# Shaping a nanobody against a YlbF family regulator

A phenylalanine projected from one helix of the target, a YlbF family regulator from Alicyclobacillus, and met the nonpolar tip of the starting nanobody's CDR2 loop.

Target: MNPHDKAHELIRAIRESDAFSRAKKAKQSIEQDESTKRMVQDFKRRQFQLQAKQMMGQSVTDEEMSQMQKLSDVIGLNMDARTYLQADMELQVLVMDVQKLLSDLLNEVSLLSLEEIYKEMGQSQ

Starting binder: QVQLVESGGALVQPGGSLRLSCAASGFTFSFYFMRWYRQAPGKEREWVAYIFNLFGFTSYEDSVKGRFTISRDDARNTVYLQMNSLKPEDTAVYYCAKHSFNAFGQEDYSWGQGTQVTVSS

Predicted starting complex, target first:
Amino acid sequence: MNPHDKAHELIRAIRESDAFSRAKKAKQSIEQDESTKRMVQDFKRRQFQLQAKQMMGQSVTDEEMSQMQKLSDVIGLNMDARTYLQADMELQVLVMDVQKLLSDLLNEVSLLSLEEIYKEMGQSQ
Amino acid sequence: QVQLVESGGALVQPGGSLRLSCAASGFTFSFYFMRWYRQAPGKEREWVAYIFNLFGFTSYEDSVKGRFTISRDDARNTVYLQMNSLKPEDTAVYYCAKHSFNAFGQEDYSWGQGTQVTVSS
């Protein structure tokens, strides 16, 4: 059994899935409106920044929460943005499940697990 | 420190209903996907439902669609799983999970201890 051949088969299966097709169509639609595209990009950047901050053991401030809520309210009224974010999220769930399988495999031989690394980074708790 | 505590599991008869709760602490709830998983004896852990509250996005595994409803209360940092029309194949330990990518694009999962649901006559 050749892992590389099976990996290519997996990628083909994902590419042929409904989740990928919907995400691709939604991306194409949102790219036609630069203002909407930039709004979604800004939301995703801020989301990752806040998630990274929390992983480092830091609290999200009231101002950060308020700004994020205002941005998400505006995005929530934009149908193209909502459609893209939902399609992207559904595809990410599929990919995350595959990534989990790979991560678990690597942890079988790892001397320092990701859980241990995150625990050490959040030691101030 | 992330903590997730599931509760509400019980023994019920087929056709019955249960509501599971997952109390979360140690993170800002609205920025994560919250997911329910289940694991039956001798089987792999499988996803059941997820919610991203900021936009109201939900999704369900096909076998529970129409029977199970996921919801959340951000003020209480709690996720619920309403399970109706329960079947013996729903028997499992149910887990609540926080799911996110870190700043390096890698998965990060945090799990509770689980709550047992048993559906039998």
């Amino acid at each position: 059994m050749n892992p590389h051949d099976k990996a290519h088969e997996l990628i083909r299966a994902i590419r042929e899935s409904d989740a990928f097709s919907r995400a691709k169509k939604a991306k194409q639609s949102i790219e036609q409106d630069e203002s909407t595209k930039r709004m979604v990009q800004d939301f995703k950047r801020r989301q990752f920044q806040l998630q990274a901050k929390q992983m480092m053991g830091q609290s999200v401030t009231d101002e950060e929460m308020s700004q994020m809520q205002k941005l998400s309210d505006v995005i929530g009224l934009n149908m193209d943005a909502r459609t893209y974010l939902q399609a992207d999220m559904e595809l990410q769930v599929l990919v995350m499940d595959v990534q989990k399988l790979l991560s678990d495999l690597l942890n079988e031989v790892s001397l320092l697990s990701l859980e241990e690394i995150y625990k050490e980074m959040g030691q101030s708790q | 420190q992330v903590q997730l505590v599931e509760s509400g599991g019980a023994l019920v008869q087929p056709g019955g209903s249960l509501r599971l709760s997952c109390a979360a602490s140690g993170f800002t709830f609205s920025f994560y996907f919250m997911r329910w998983y289940r694991q039956a004896p001798g089987k792999e852990r499988e996803w059941v439902a997820y919610i991203f509250n900021l936009f109201g996005f939900t999704s369900y595994e096909d076998s529970v669609k129409g029977r199970f409803t996921i919801s959340r209360d951000d003020a209480r940092n709690t996720v619920y799983l309403q399970m109706n029309s329960l079947k013996p194949e729903d028997t499992a330990v149910y887990y609540c999970a926080k799911h996110s990518f870190n700043a390096f694009g890698q998965e990060d999962y945090s799990w509770g201890q689980g709550t047992q649901v048993t559906v039998s006559s």

That residue was the target's Phe43. Numbering ran sequentially along each chain, without an antibody scheme. All structures and binding changes were computed predictions, not measurements. Each step swapped binder residues in the current lead, the best design so far, and only improvements were carried forward.

## CDR2 and its neighbours

Step 1 made Phe55Tyr/Phe57Ala. Phe55 had touched target Phe43, Ser72, Ile75 and Leu85, with a backbone hydrogen bond to Arg82; Phe57 had covered target Arg82, Leu85, Gln86 and Met89. The pair was predicted to be detrimental to binding. No reliable pose emerged, and neither swap could be blamed alone.

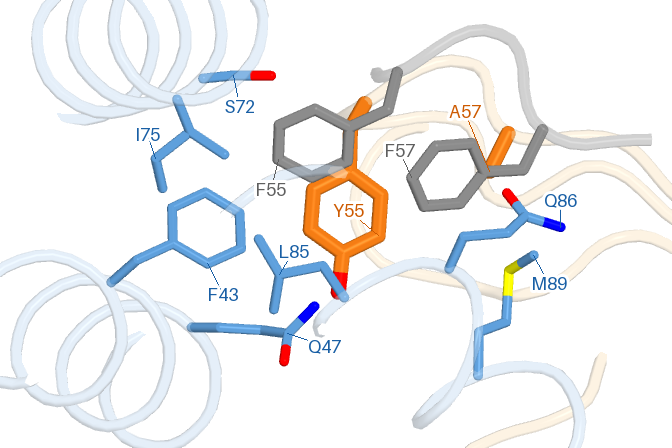
Phe55Tyr/Phe57Ala (old side chains gray, new orange) near target Phe43, Leu85 and Met89 (blue). The close-ups each come from a single predicted structure, whose polar contacts are dashed; some don't hold up in repeat predictions, and the text doesn't count them.

Step 2, Phe57Ser, changed only the ring over target Leu85 and Met89. The model indicated a much worse binder. Its pose was uncertain, but a small polar serine presumably left that nonpolar surface uncovered.

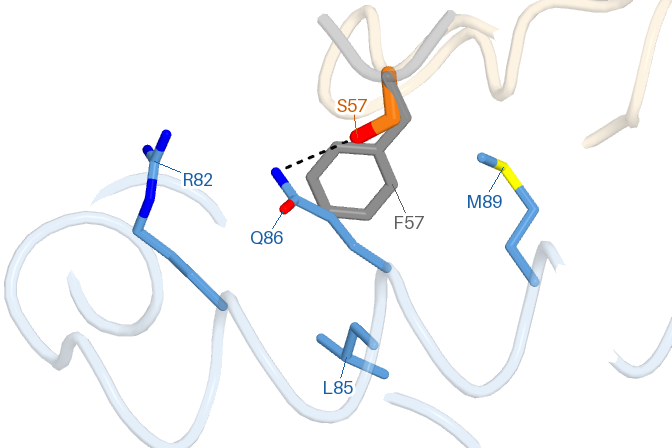
Phe57Ser near target Arg82, Leu85, Gln86 and Met89.

Step 3, Tyr32Thr/Asp108Glu, replaced a tyrosine touching target Gln51 and hydrogen-bonded to Gln54, and an aspartate against target Met55. Predicted affinity decreased. Without a dependable pose, the cause remained open.

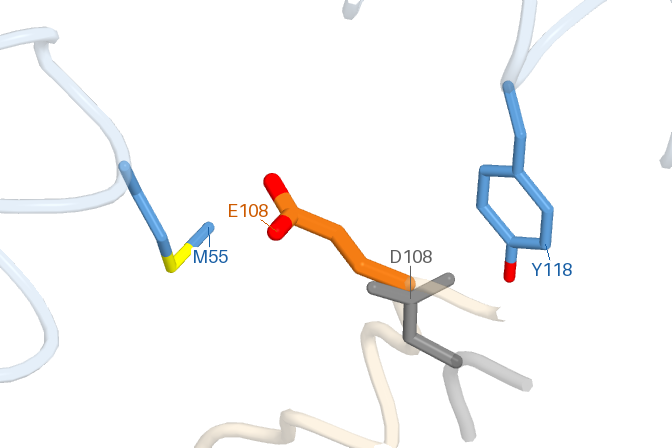
Asp108Glu near target Met55 and Tyr118.

Step 4, Phe33Thr, removed a ring resting on target Met96. Against the current lead, the computed outcome was negative. The variant could not be placed reliably; threonine was perhaps too short to reach the methionine.

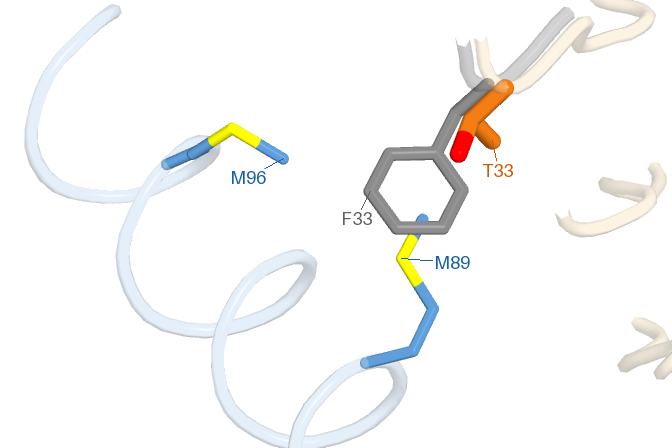
Phe33Thr near target Met89 and Met96.

Step 5, Phe55Leu, altered the ring between target Phe43, Ile75 and Leu85. The swap was predicted to be neutral. Leucine lost target Ile75 and the Arg82 bond but kept Phe43, Ser72 and Leu85, while binder Leu54 gained target Met68. An aliphatic side chain apparently sufficed.

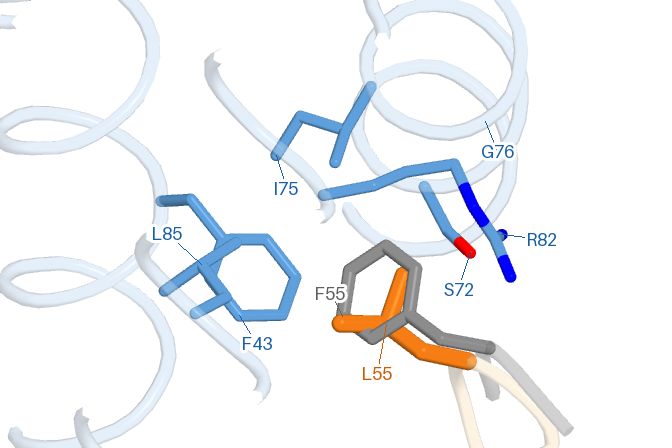
Phe55Leu near target Phe43, Ile75 and Leu85.

Step 6, Ser30Val/Asp108Phe, changed residues that grazed target Met65 and touched Met55, respectively. The model rated this a probably neutral change. Valine settled against target Met65, and phenylalanine against Met55, Glu115 and Tyr118, so extra contact alone brought no evident benefit.

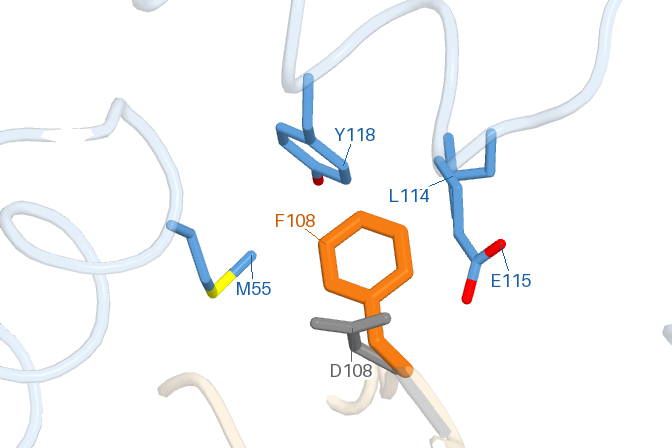
Asp108Phe near target Met55, Glu115 and Tyr118.

Step 7, Tyr32Met/Phe57Val, replaced the rings beside target Gln54 and Met89, respectively. Predicted affinity fell. No trustworthy pose explained it, although the result matched earlier variants lacking either ring.

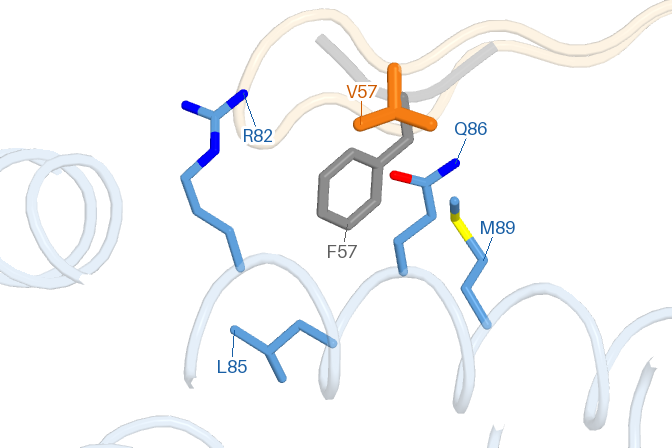
Phe57Val near target Leu85, Gln86 and Met89.

## The central helix and the CDR1 edge

Step 8 made Phe101Leu/Ala103Gly in CDR3. Phe101 had only brushed target Gln51, Gln92 and Met96, and Ala103 had no consistent partner. The computed outcome was strongly positive, and this became the current lead. Leu101 lay against target Met89, Gln92 and Val93, and binder Phe52 also reached Val93. Leucine may have fitted the helix better, or glycine may have freed the loop; their contributions were not separated.

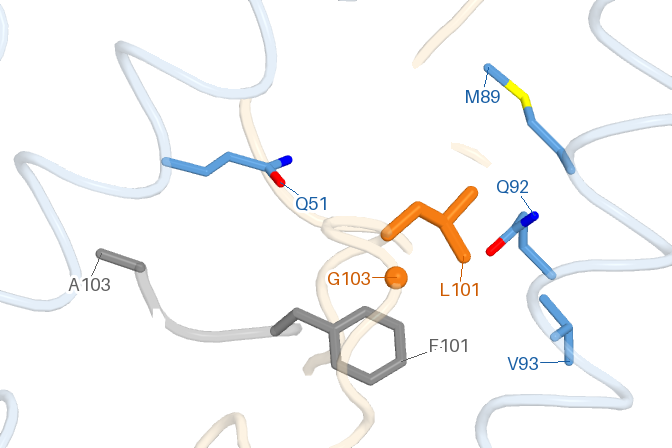
Phe101Leu/Ala103Gly near target Met89, Gln92 and Val93, with the old binder overlaid on the new pose.

Step 9 made Phe31Tyr/Tyr50Gly. Phe31 had touched target Gln54, Val60 and Met65, and Tyr50 target Val93. The pair was predicted to be highly detrimental. Tyr31 still reached target Met65, but Gly50 made no lasting contact, and binder Phe52 and Leu101 both left target Val93. Loosened central packing was a plausible cause.

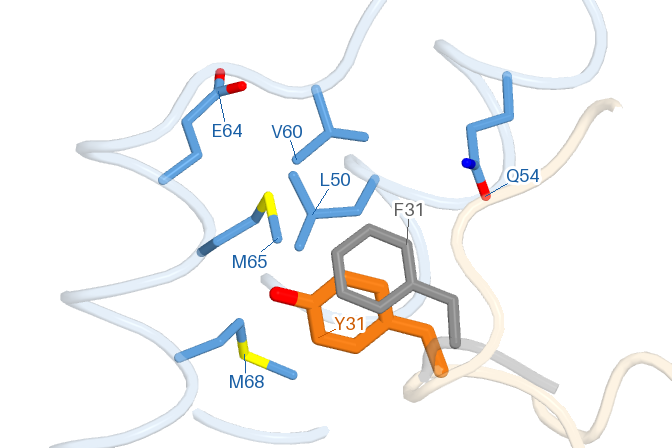
Phe31Tyr near target Leu50, Met65 and Met68.

Step 10, Thr28Asn, changed a residue that by then only skimmed target Gln54 and Met65. The modelled change was probably neutral. Asparagine found no stable partner, suggesting little was at stake here.

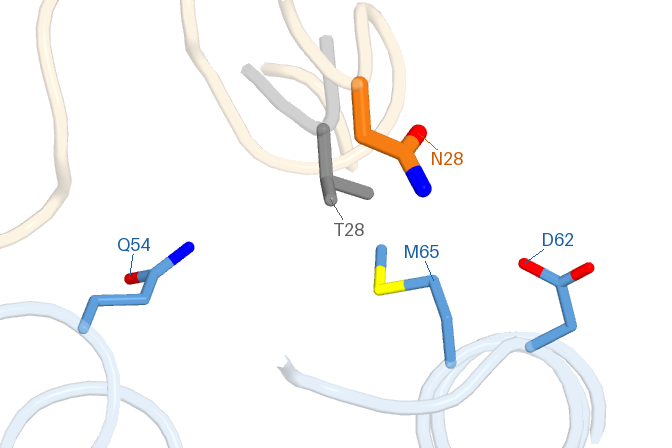
Thr28Asn near target Gln54, Asp62 and Met65.

Step 11, Arg35Gly/Phe104Val, replaced an arginine salt-bridged to target Asp97 and a ring against target Phe48. Predicted affinity decreased. Neither new residue held a contact, and the binder shifted. Losing the charge pair, the aromatic packing or both could have been responsible.

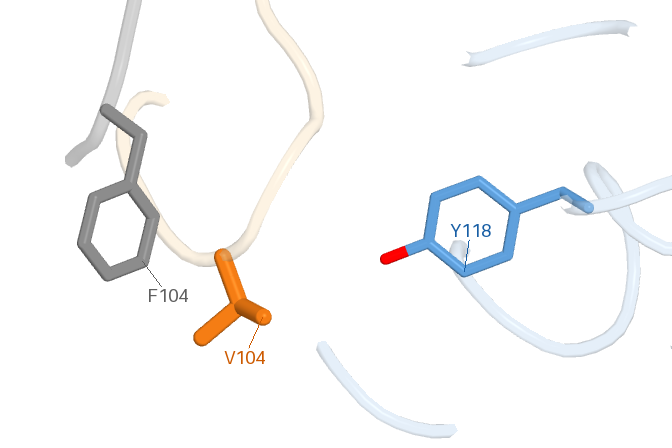
Phe104Val with target Tyr118, the old binder overlaid on the new pose.

Step 12, Phe33Arg, exchanged the ring on target Val93 and Met96. The computed outcome was strongly negative. Arginine instead touched target Met89 and hydrogen-bonded to Gln92, while binder Phe52 and Leu101 lost target Val93. The polar bond apparently could not repay the disruption of a nonpolar patch.

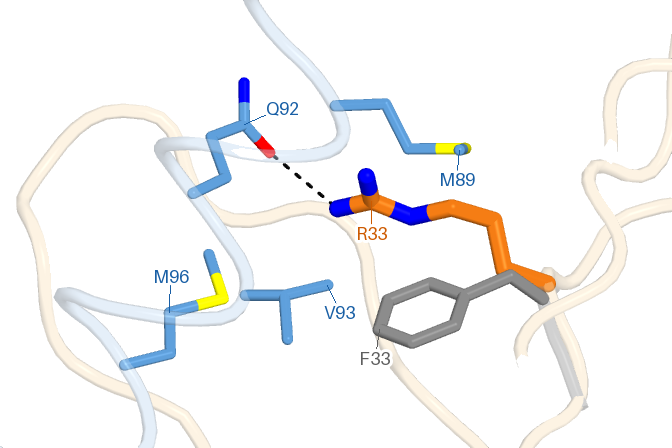
Phe33Arg near target Met89, Gln92, Val93 and Met96.

Step 13, Phe31Lys, replaced the ring against target Gln54, Val60 and Met65. It was predicted to be beneficial and joined the current lead. Lysine kept target Met65, hydrogen-bonded to the Val60 backbone and formed a salt bridge with Asp62. Binder Leu54 also gained target Met65, Met68 and Gln69. Lysine likely suited this edge because its carbon chain could pack while its charged tip met an acid.

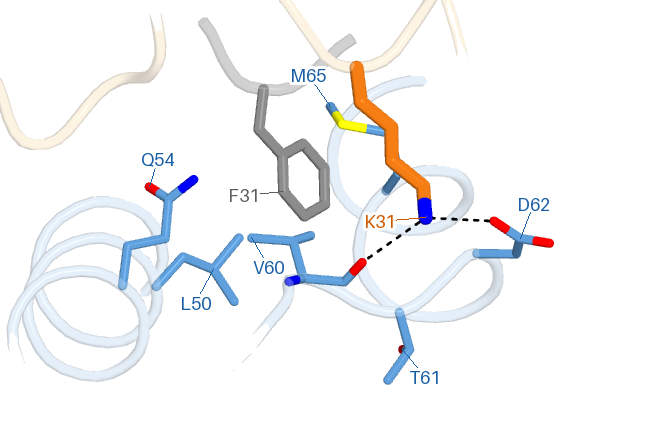
Phe31Lys near target Val60, Asp62 and Met65.

## CDR3 and the adjoining loops

Step 14, Ser30Lys/Gly103Ile, changed residues in light contact with target Met65 and Met96, respectively. The model indicated a better binder, and both swaps were kept. Lys30 remained marginal, whereas Ile103 touched target Gln92 and made backbone hydrogen bonds to Gln51 and Gln99. Binder Leu101 also gained a backbone bond to target Gln51. A better-seated CDR3 was the likely reason, though neither swap was tested alone.

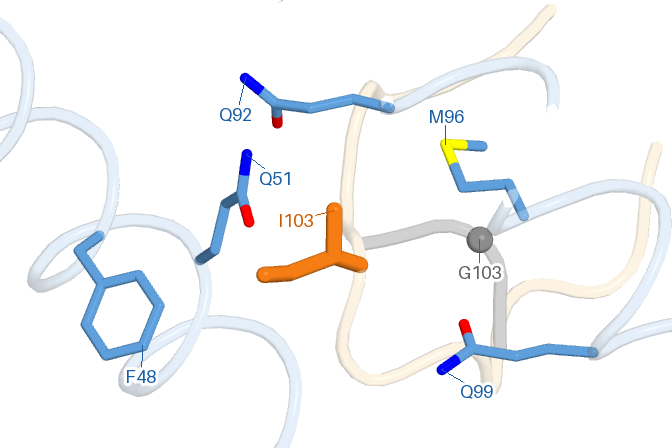
Gly103Ile near target Gln51, Gln92 and Gln99, with the old binder overlaid on the new pose.

Step 15 made Leu54Pro/Gln106Phe. Leu54 had touched target Phe43, Met65, Met68, Gln69 and Ser72; Gln106 had met target Met55, Leu114, Glu115 and Tyr118. Predicted affinity dropped sharply. Proline retained only Ser72, and phenylalanine only Met55 and Tyr118. Either loss could have mattered, and proline may also have strained CDR2.

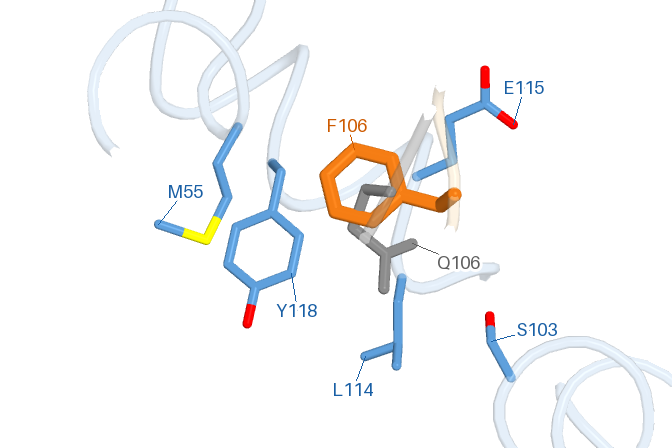
Gln106Phe near target Met55, Leu114, Glu115 and Tyr118.

Step 16, Lys31Arg/Phe57Leu, changed the lysine paired with target Asp62 and the ring spanning target Arg82 to Met89. Against the current lead, the computed outcome was strongly negative. Arginine preserved the salt bridge and hydrogen bond, but leucine left target Arg82 and Leu85 while gaining Glu90. That pointed toward position 57, without clearing the arginine.

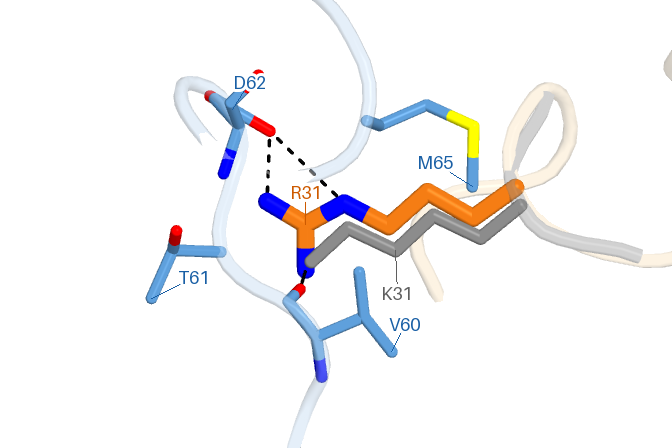
Lys31Arg near target Val60, Asp62 and Met65.

Step 17, Ile103Tyr, replaced the residue among target Gln51, Gln92 and Gln99. It was predicted to be detrimental. Tyrosine lost the backbone hydrogen bonds and lay against target Phe48, which binder Phe104 no longer touched. The larger ring probably displaced its neighbour and unsettled the loop.

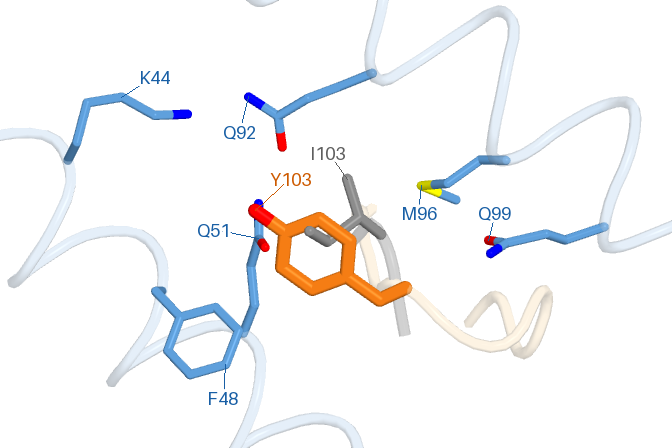
Ile103Tyr near target Phe48, Gln51, Gln92 and Gln99.

Step 18, Tyr50Arg, changed a ring resting on target Val93. The model indicated a much worse binder. Arginine still touched Val93, but binder Phe33 lost target Met96, and binder Leu101 lost target Met89 and its Gln51 bond. Tyrosine may therefore have supported the surrounding packing, consistent with the earlier glycine variant.

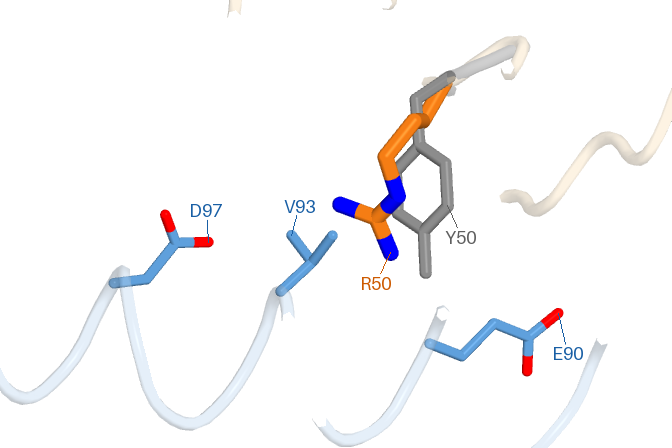
Tyr50Arg near target Glu90, Val93 and Asp97.

## The whole interface

The best design came from step 14 and carried Ser30Lys/Phe31Lys/Phe101Leu/Ala103Ile relative to the start. It was predicted to bind far better, with a confidently modelled interface.

Final binder: QVQLVESGGALVQPGGSLRLSCAASGFTFKKYFMRWYRQAPGKEREWVAYIFNLFGFTSYEDSVKGRFTISRDDARNTVYLQMNSLKPEDTAVYYCAKHSLNIFGQEDYSWGQGTQVTVSS

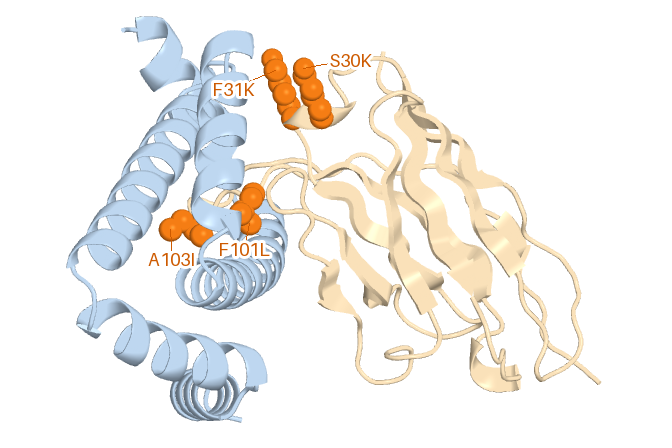
The final complex, target pale blue and binder pale orange, with side chains differing from the start as orange spheres.

The predictions favored a nonpolar core. Binder Leu54 and either phenylalanine or leucine at 55 covered target Phe43, while binder Phe57 lay over target Leu85 and Met89. Binder Phe33, Tyr50, Phe52 and Leu101 gathered around target Val93.

Around that core, they favored matched polar partners: binder Lys31 and Arg35 opposite target Asp62 and Asp97, and a CDR3 bearing Ile103, with backbone bonds to target Gln51 and Gln99. Binder Phe104 and Gln106 extended the packing to target Phe48 and Tyr118.

They disfavored arginine at binder positions 33 and 50, smaller replacements for Phe33 or Phe57, and tyrosine at 103. Proline at 54 and glycine at 35 or 50 also looked risky, though each appeared only in a paired swap.